Student: A tryptophan lies among the charged residues and prolines of this site on a PPOX class F420-dependent oxidoreductase. What meets it in the starting antibody Fv?

Target: MASIPESFHDLFERETYAHFATVMPDGTPQVTPVWVDYDVEADRVLVNTARGRRKEQNASRDPKVGLSMVDPDDPYRFVSVRGEVDELTEEGAVEHINELARRYMDAEEYPGLDEEEGARVQIRIRPDDVAAGGAD

Starting Fv: VH: QLQLQESGPGLVKPSETLTLTCTVSGGSISDPTDFWVWIRQPPGKGLEWIGHIQVDGATDYNPSLKSRVTVSVDTSKNQFSLKLNSVAATDTALYYCARLNLRGFGYAPAIWGQGTLVTVSS VL: QSALTQPASVSGSPGQSITISCTGTSSDDLLEFGVSWYQQHPGKAPELMIYKIIKRPSGVSDRFSGSKSGNTASLTISGLQAEDEADYYCSSLPANYSRVFGGGTKLTVL

In silico complex, binder last:
């Protein structure tokens, strides 16, 4: 059992981009930049995407994932997570992407949600191993 | 204020190596969140990414050019450079250097040099 | 071929609003986080007009706005002026991790 150290929670409250690794059907990794969030009470790392996207398809098929992020103001301060997806849910996913749009885009809502073909989904990741380092 | 200036030969013969240098002034190549970018534009055509480098030497290249391109950085001279091997007439273009900073404009290069025309001709 | 499709040209009269589209593929996230727009006058370097889909750099007129609907990003220019006549390029991070520009759109002001 692992959690994100409290002294590193600020990275999930700022415009920190993360690299999110998922497993392709042939077993190779796919790594993409993502917006990231952390549900402290549930101890879950959160990624928002839509049904039909490659990362959603990969995470639905194989729950093994990884995530790495670096403090945008200090490249030697980092959090790295190895974990498993334990839920892919549409419940609250629209509210969640709007919250992320406020943080990352300074926008009240994520643009164009009504025209998306796939429903928004929140990927909930249980952290199995957490490495964090650099100055607090 | 930050400025970028491309320099290098205006004429290169086919099969030779093109080398361009971008000199940075009004700032320094020191921030790991900066990406130092090369972009080209053939005459009368659109913009094409070539590749970029960060201060620690990490690079990423356009797959169509990857086998022929090398980007490097020299922090002591505050410069970064492009090498493009085995040039052909289709490499004739206006070559730009640019800076992209993740904290400023995300993945959008915002500061560009004026460009330098390179003609590949025998 | 570019992964981002733009119309080759658009035109409008002074005072009108025009929209330039930039369409990517539906299966990848190439427009989600990093769509930008550049204006390029003849003989000049491109200038950033819009970044992060909707944001304007300091000094760019609020006549320029960006939006996204599904897998299409749009640049809208309101109150069209003669100096808006230029080439316009969208850009994003494509799924193969190399940056890509759209093919460009020539805006003519009548």
């Amino acid at each position: 059992m692992a959690s994100i150290p409290e002294s590193f929670h600020d990275l999930f409250e700022r415009e920190t981009y993360a690299h999110f690794a998922t497993v392709m059907p042939d077993g190779t990794p796919q790594v993409t930049p993502v917006w990231v969030d952390y549900d402290v009470e549930a101890d879950r790392v959160l990624v928002n995407t839509a049904r039909g996207r490659r990362k959603e398809q990969n995470a639905s098929r194989d729950p093994k994932v990884g995530l790495s992020m670096v403090d945008p103001d200090d490249p030697y301060r980092f959090v790295s997570v190895r974990g498993e997806v334990d839920e892919l849910t549409e419940e609250g996913a629209v509210e969640h992407i709007n919250e992320l749009a406020r943080r990352y885009m300074d926008a009240e809502e994520y643009p164009g949600l009504d025209e998306e073909e796939g429903a928004r989904v929140q990927i909930r990741i249980r952290p199995d191993d957490v490495a964090a380092g650099g100055a607090d | 204020q930050l400025q970028l200036q491309e320099s290098g030969p205006g004429l290169v013969k086919p099969s030779e190596t093109l080398t361009l240098t971008c000199t940075v002034s009004g700032g320094s190549i020191s921030d790991p969140t900066d990406f130092w970018v090369w972009i080209r534009q053939p005459p009368g055509k659109g913009l094409e990414w070539i590749g970029h480098i960060q201060v620690d030497g990490a690079t990423d290249y356009n797959p169509s050019l990857k086998s022929r391109v090398t980007v490097s950085v020299d922090t002591s001279k505050n410069q970064f450079s492009l090498k493009l091997n085995s040039v052909a007439a289709t490499d004739t273009a206006l070559y730009y250097c640019a800076r992209l900073n993740l904290r400023g404009f995300g993945y959008a290069p915002a500061i560009w040099g004026q460009g330098t025309l390179v003609t590949v001709s025998s | 071929q570019s992964a981002l499709t733009q119309p080759a040209s658009v035109s409008g009269s002074p005072g009108q609003s025009i929209t330039i589209s930039c369409t990517g593929t539906s299966s990848d996230d190439l427009l989600e986080f990093g769509v930008s727009w550049y204006q390029q006058h003849p003989g000049k370097a491109p200038e950033l007009m819009i970044y992060k889909i909707i944001k304007r750099p300091s000094g760019v007129s609020d006549r320029f706005s960006g939006s996204k609907s599904g897998n299409t990003a749009s640049l809208t220019i309101s109150g069209l002026q003669a100096e808006d006549e230029a080439d316009y390029y969208c850009s994003s991070l494509p799924a193969n991790y190399s940056r890509v520009f759209g093919g460009g759109t020539k805006l003519t002001v009548l």

Tutor: VL F33 rests against that tryptophan, target W35. Antibody residues carry a VH or VL label and are numbered sequentially along each chain; unlabelled residues are the target's. Every complex here is modelled, and every outcome is predicted rather than measured.

Student: Estimate whether VH R103→G improves, impairs or maintains binding.

Tutor: It likely maintains it, so the parent stays. Glycine removes this CDR-H3 residue's salt bridge to D73. Contacts with P111 and E116 also go, but VH L102 reaches P72 and VL F33 gains a backbone hydrogen bond to Y17, which may compensate.

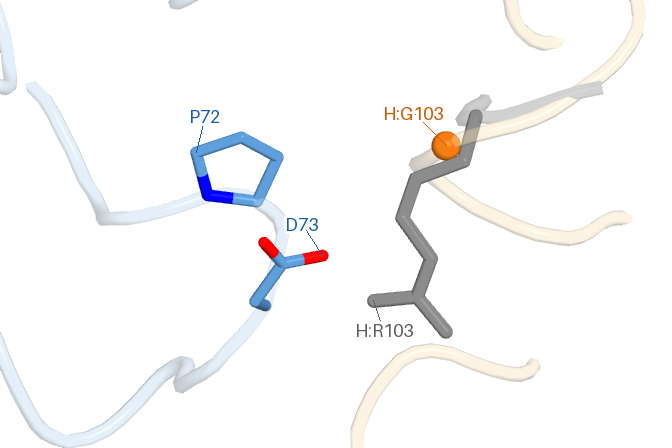
VH R103→G near target P72 and D73, with the old side chain gray, the new residue orange and the target blue. These views use one predicted model apiece and draw its polar contacts as dashes; only those that persist from model to model count as bonds in the text.

Student: Is VH Y107→V expected to increase affinity?

Tutor: No, a decrease is expected, and the variant has no reliable placement. This CDR-H3 tyrosine makes no persistent target contact in the parent, so the contacts don't explain the loss.

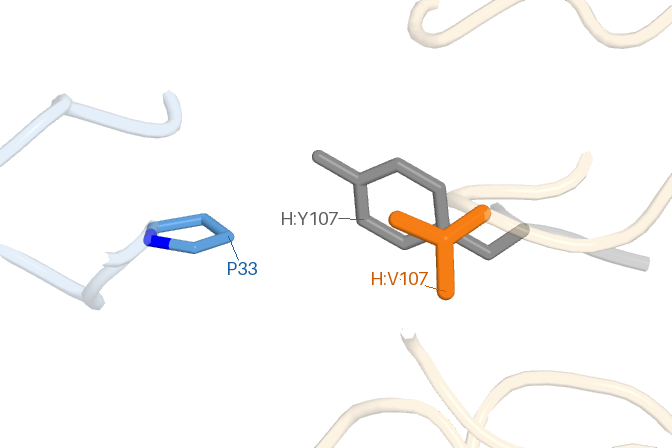
VH Y107→V near target P33.

Student: Does VL K52→W strengthen binding?

Tutor: Yes, predicted binding strengthens, and this candidate becomes the parent. The CDR-L2 lysine's salt bridge to E15 and hydrogen bond to the Y104 backbone give way to packing against Y17 and W35, plausible partners for a broad aromatic ring. The Fv also shifts, adding CDR-H1 contacts with P75 and Y76 while losing the D73 salt bridge, so the gain may not be purely local.

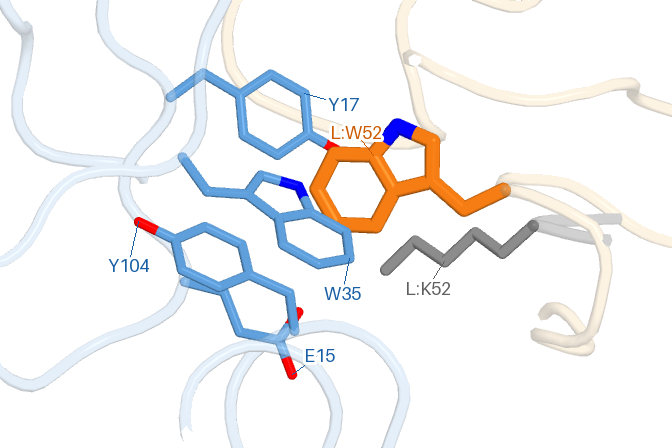
VL K52→W with target E15, Y17, W35 and Y104.

Student: Suppose someone swaps in VL N96→L. Is that an upgrade?

Tutor: No, on this parent it is a large predicted downgrade. The CDR-L3 asparagine has no lasting hold on the target, and leucine leaves the complex too uncertain to reveal a cause.

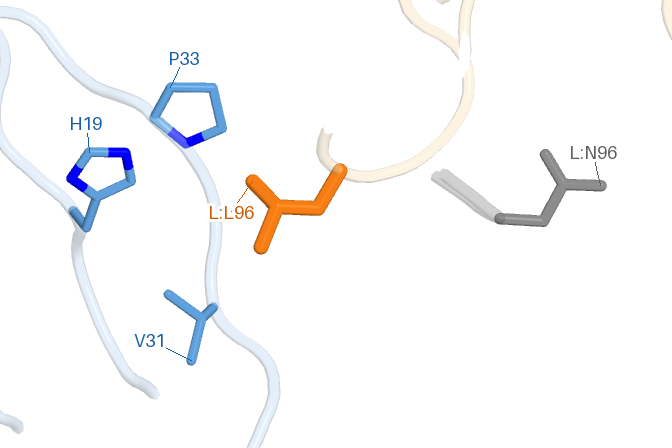
VL N96→L near target H19, V31 and P33.

Student: Does the VH L102→S candidate bind more tightly than the parent?

Tutor: No, modelled binding is far weaker, with no dependable arrangement. In the parent, this CDR-H3 leucine lies against H19. Small, polar serine probably cannot replace that packing surface.

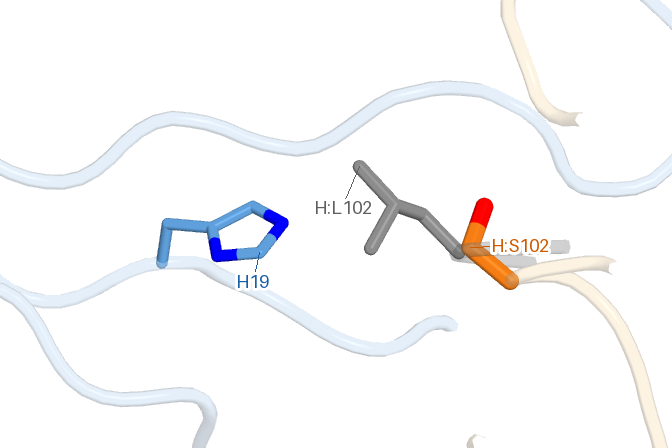
VH L102→S beside target H19.

Student: After VH Y107→L, VL F33→I and VL W52→K together, does binding go down?

Tutor: No, it is predicted to go up, and all three carry forward. VH L107 keeps the tyrosine's packing with Y17 but gives up P33 and a hydrogen bond to H19. In CDR-L1, VL I33 touches Y17 as well as the phenylalanine's partners, P33 and W35. VL K52 recovers E15 and the Y104 backbone.

The Fv shifts again, trading some VH contacts for others, including a hydrogen bond from VH D56 to Y76, while VL S27 pairs backbones with R54. Branched hydrophobic side chains may fit this ring-rich patch well, but no single mutation can take the credit.

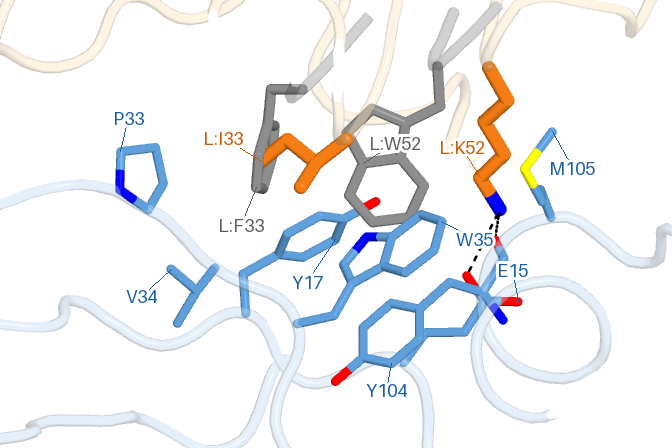
VL F33→I and VL W52→K with target E15, Y17, P33, W35 and Y104.

Student: What is your estimate for combining VH L107→V, VL L93→P and VL N96→T?

Tutor: It likely impairs binding severely, and no trustworthy complex emerges. In the parent, VH L107 meets Y17 and VL L93 meets P33, while VL N96 has no regular partner. Valine shortens the reach and proline could distort CDR-L3, but their effects cannot be separated here.

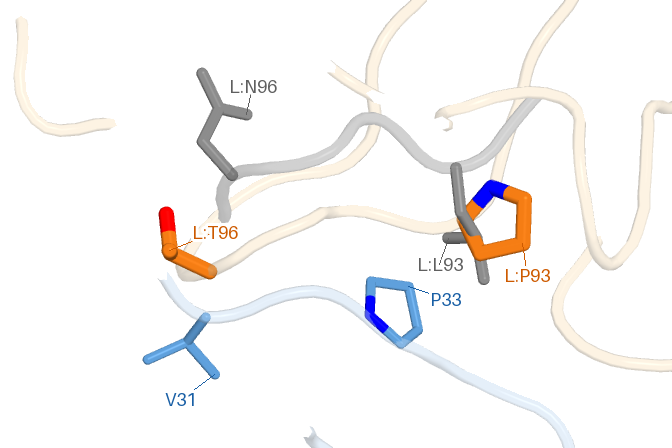
VL L93→P and VL N96→T near target V31 and P33.

Student: Is VL E32→I expected to raise affinity?

Tutor: No, a large decrease is expected, with the Fv's position unresolved. This CDR-L1 glutamate forms salt bridges with R53 and R120, plus a backbone hydrogen bond to Y110. Isoleucine presumably leaves those arginines without the negative charge they share.

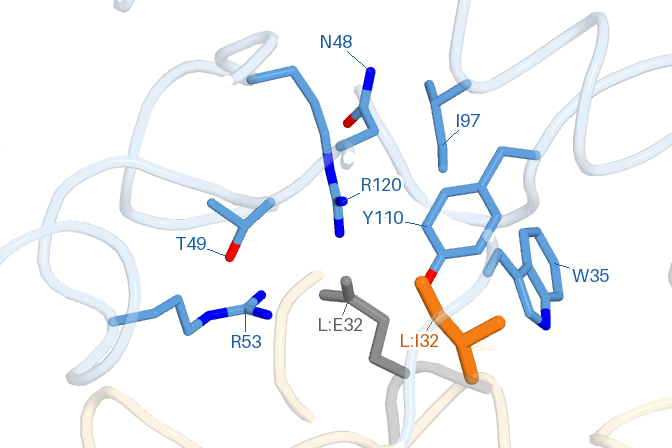
VL E32→I among target W35, R53, Y110 and R120.

Student: Do VL D29→Q, VL E32→Y and VL I54→W together strengthen binding?

Tutor: No, computed binding gets much weaker, and the docking is uncertain. Both acids are neutralized, removing the charges that pair VL D29 with R53 and K55, and VL E32 with its arginines. Tryptophan also adds bulk where VL I54 meets M105. Lost charge is a plausible cause, though this candidate doesn't isolate it.

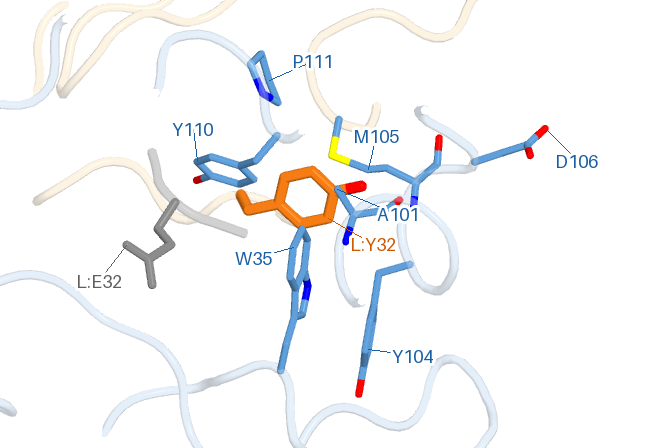
VL E32→Y with target W35, Y104, M105 and Y110.

Student: Suppose we take VL I33→P. Would that be an upgrade?

Tutor: No, a predicted downgrade. Proline still touches Y17 and P33 but loses W35. Its compact ring probably covers less of the hydrophobic patch than isoleucine does.

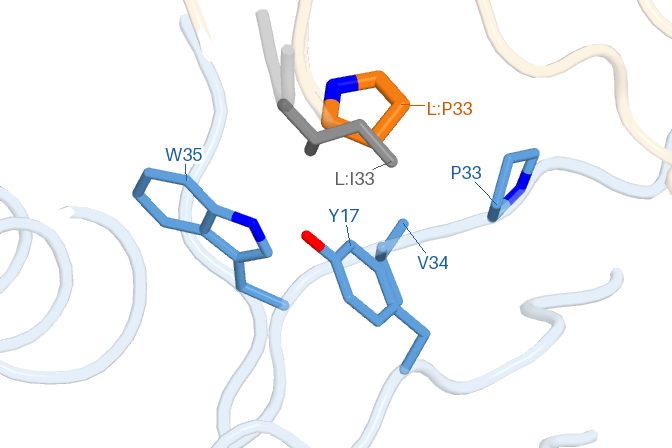
VL I33→P with target Y17, P33, V34 and W35.

Student: With VH R103→S, VL S26→G and VL I54→V, does the Fv bind more tightly than the parent?

Tutor: No, predicted binding is weaker. VH S103 touches P72 in place of the arginine's D73, VL G26 loses the serine's glancing contact with R53 and E117, and VL V54 retains M105. Elsewhere, VH T33 gains P75, but the framework salt bridge from VL K68 to E116 disappears. Several small losses may add up.

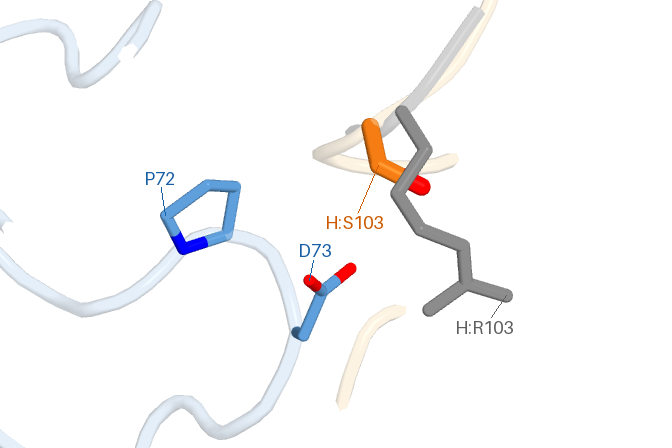
VH R103→S near target P72 and D73.

Student: After VL D29→V, does binding go down?

Tutor: Yes, it is predicted to fall. The CDR-L1 aspartate forms salt bridges with R53 and K55, whereas valine finds no stable partner. The backbone bond between VL S27 and R54 also goes, although VH T33 picks up P75. This suggests the basic patch rewards an acid here too.

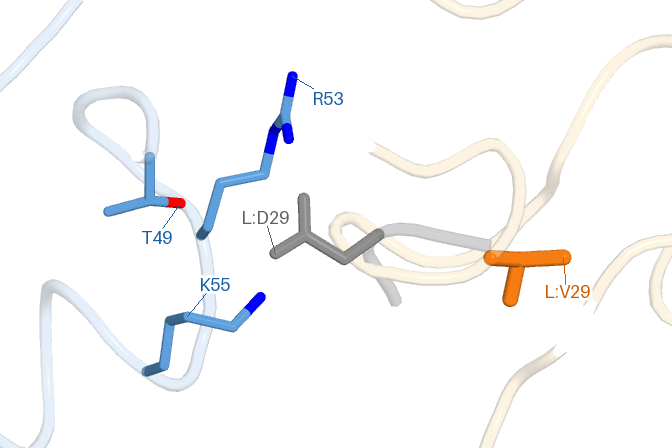
VL D29→V near target T49, R53 and K55.

Student: Estimate the effect of VL E32→M.

Tutor: It likely impairs binding greatly, leaving no convincing bound structure. Methionine is flexible and unbranched but cannot form salt bridges with R53 and R120. Since it fares like isoleucine, missing charge seems a better explanation than shape.

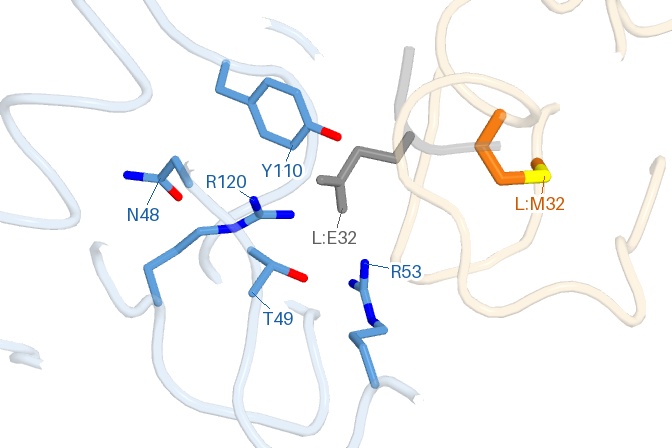
VL E32→M among target N48, T49, R53, Y110 and R120.

Student: Should we expect higher affinity from VL I33→A?

Tutor: No, a steep drop is expected, and the Fv cannot be placed with confidence. Alanine's methyl group is probably too small to span Y17, P33 and W35, which fits the milder loss with proline.

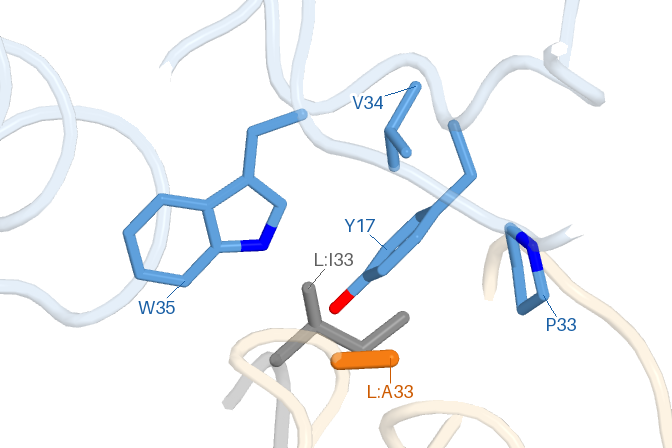
VL I33→A with target Y17, P33, V34 and W35.

Student: Does VL N96→L strengthen binding on the current parent?

Tutor: Yes, predicted binding strengthens greatly, and the mutation is kept. Where asparagine has no consistent contact, leucine lays its nonpolar side chain against the ring of H19. The same mutation is strongly disfavored on the parent carrying VH Y107, VL F33 and VL W52. That parent sits differently and already engages H19 through CDR-H3, so leucine may need the changed surroundings to fit.

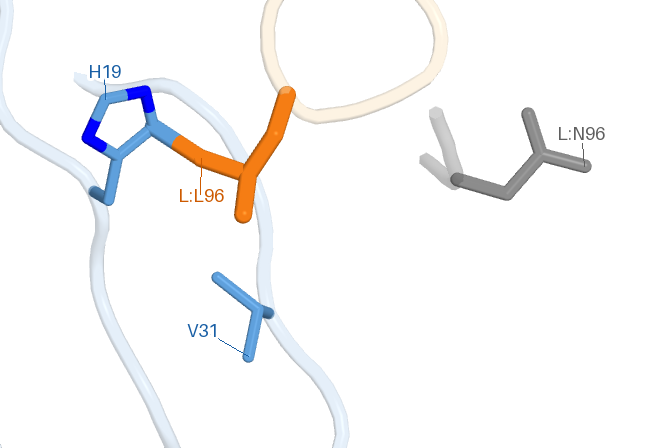
VL N96→L near target H19 and V31.

Student: Which candidate is best overall?

Tutor: That one, predicted to bind far better than the start, with a confidently modelled interface. It carries VH Y107→L, VL F33→I and VL N96→L, while VL K52 matches the starting sequence.

Final Fv: VH: QLQLQESGPGLVKPSETLTLTCTVSGGSISDPTDFWVWIRQPPGKGLEWIGHIQVDGATDYNPSLKSRVTVSVDTSKNQFSLKLNSVAATDTALYYCARLNLRGFGLAPAIWGQGTLVTVSS VL: QSALTQPASVSGSPGQSITISCTGTSSDDLLEIGVSWYQQHPGKAPELMIYKIIKRPSGVSDRFSGSKSGNTASLTISGLQAEDEADYYCSSLPALYSRVFGGGTKLTVL

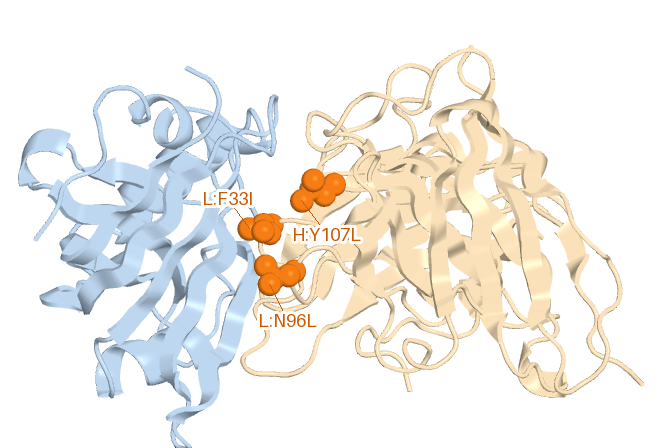
The final complex, with the target pale blue, the binder pale orange and side chains that differ from the start as orange spheres.

Student: What does this target want from a binder?

Tutor: The predictions favor acids facing its basic patch: above all VL E32 against R53 and R120, then VL D29 against R53 and K55. They also favor substantial hydrophobic side chains across its ring-rich surface, with VL I33 spanning Y17, P33, V34 and W35, VH L107 on Y17, VL L93 on P33 and VL L96 on H19.

Around these, VL K52 pairs with E15, VL I53 and VL I54 cover M105, and VH L102 now meets P72 and P75. VH R103 pairs with D73, though that bridge appears dispensable in the starting design.

The predictions argue against neutralizing the CDR-L1 acids or putting small side chains at VL 33, VH 102 or VH 107. They also caution against assuming a result transfers between parents, since leucine at VL 96 is favored in one setting and disfavored in another.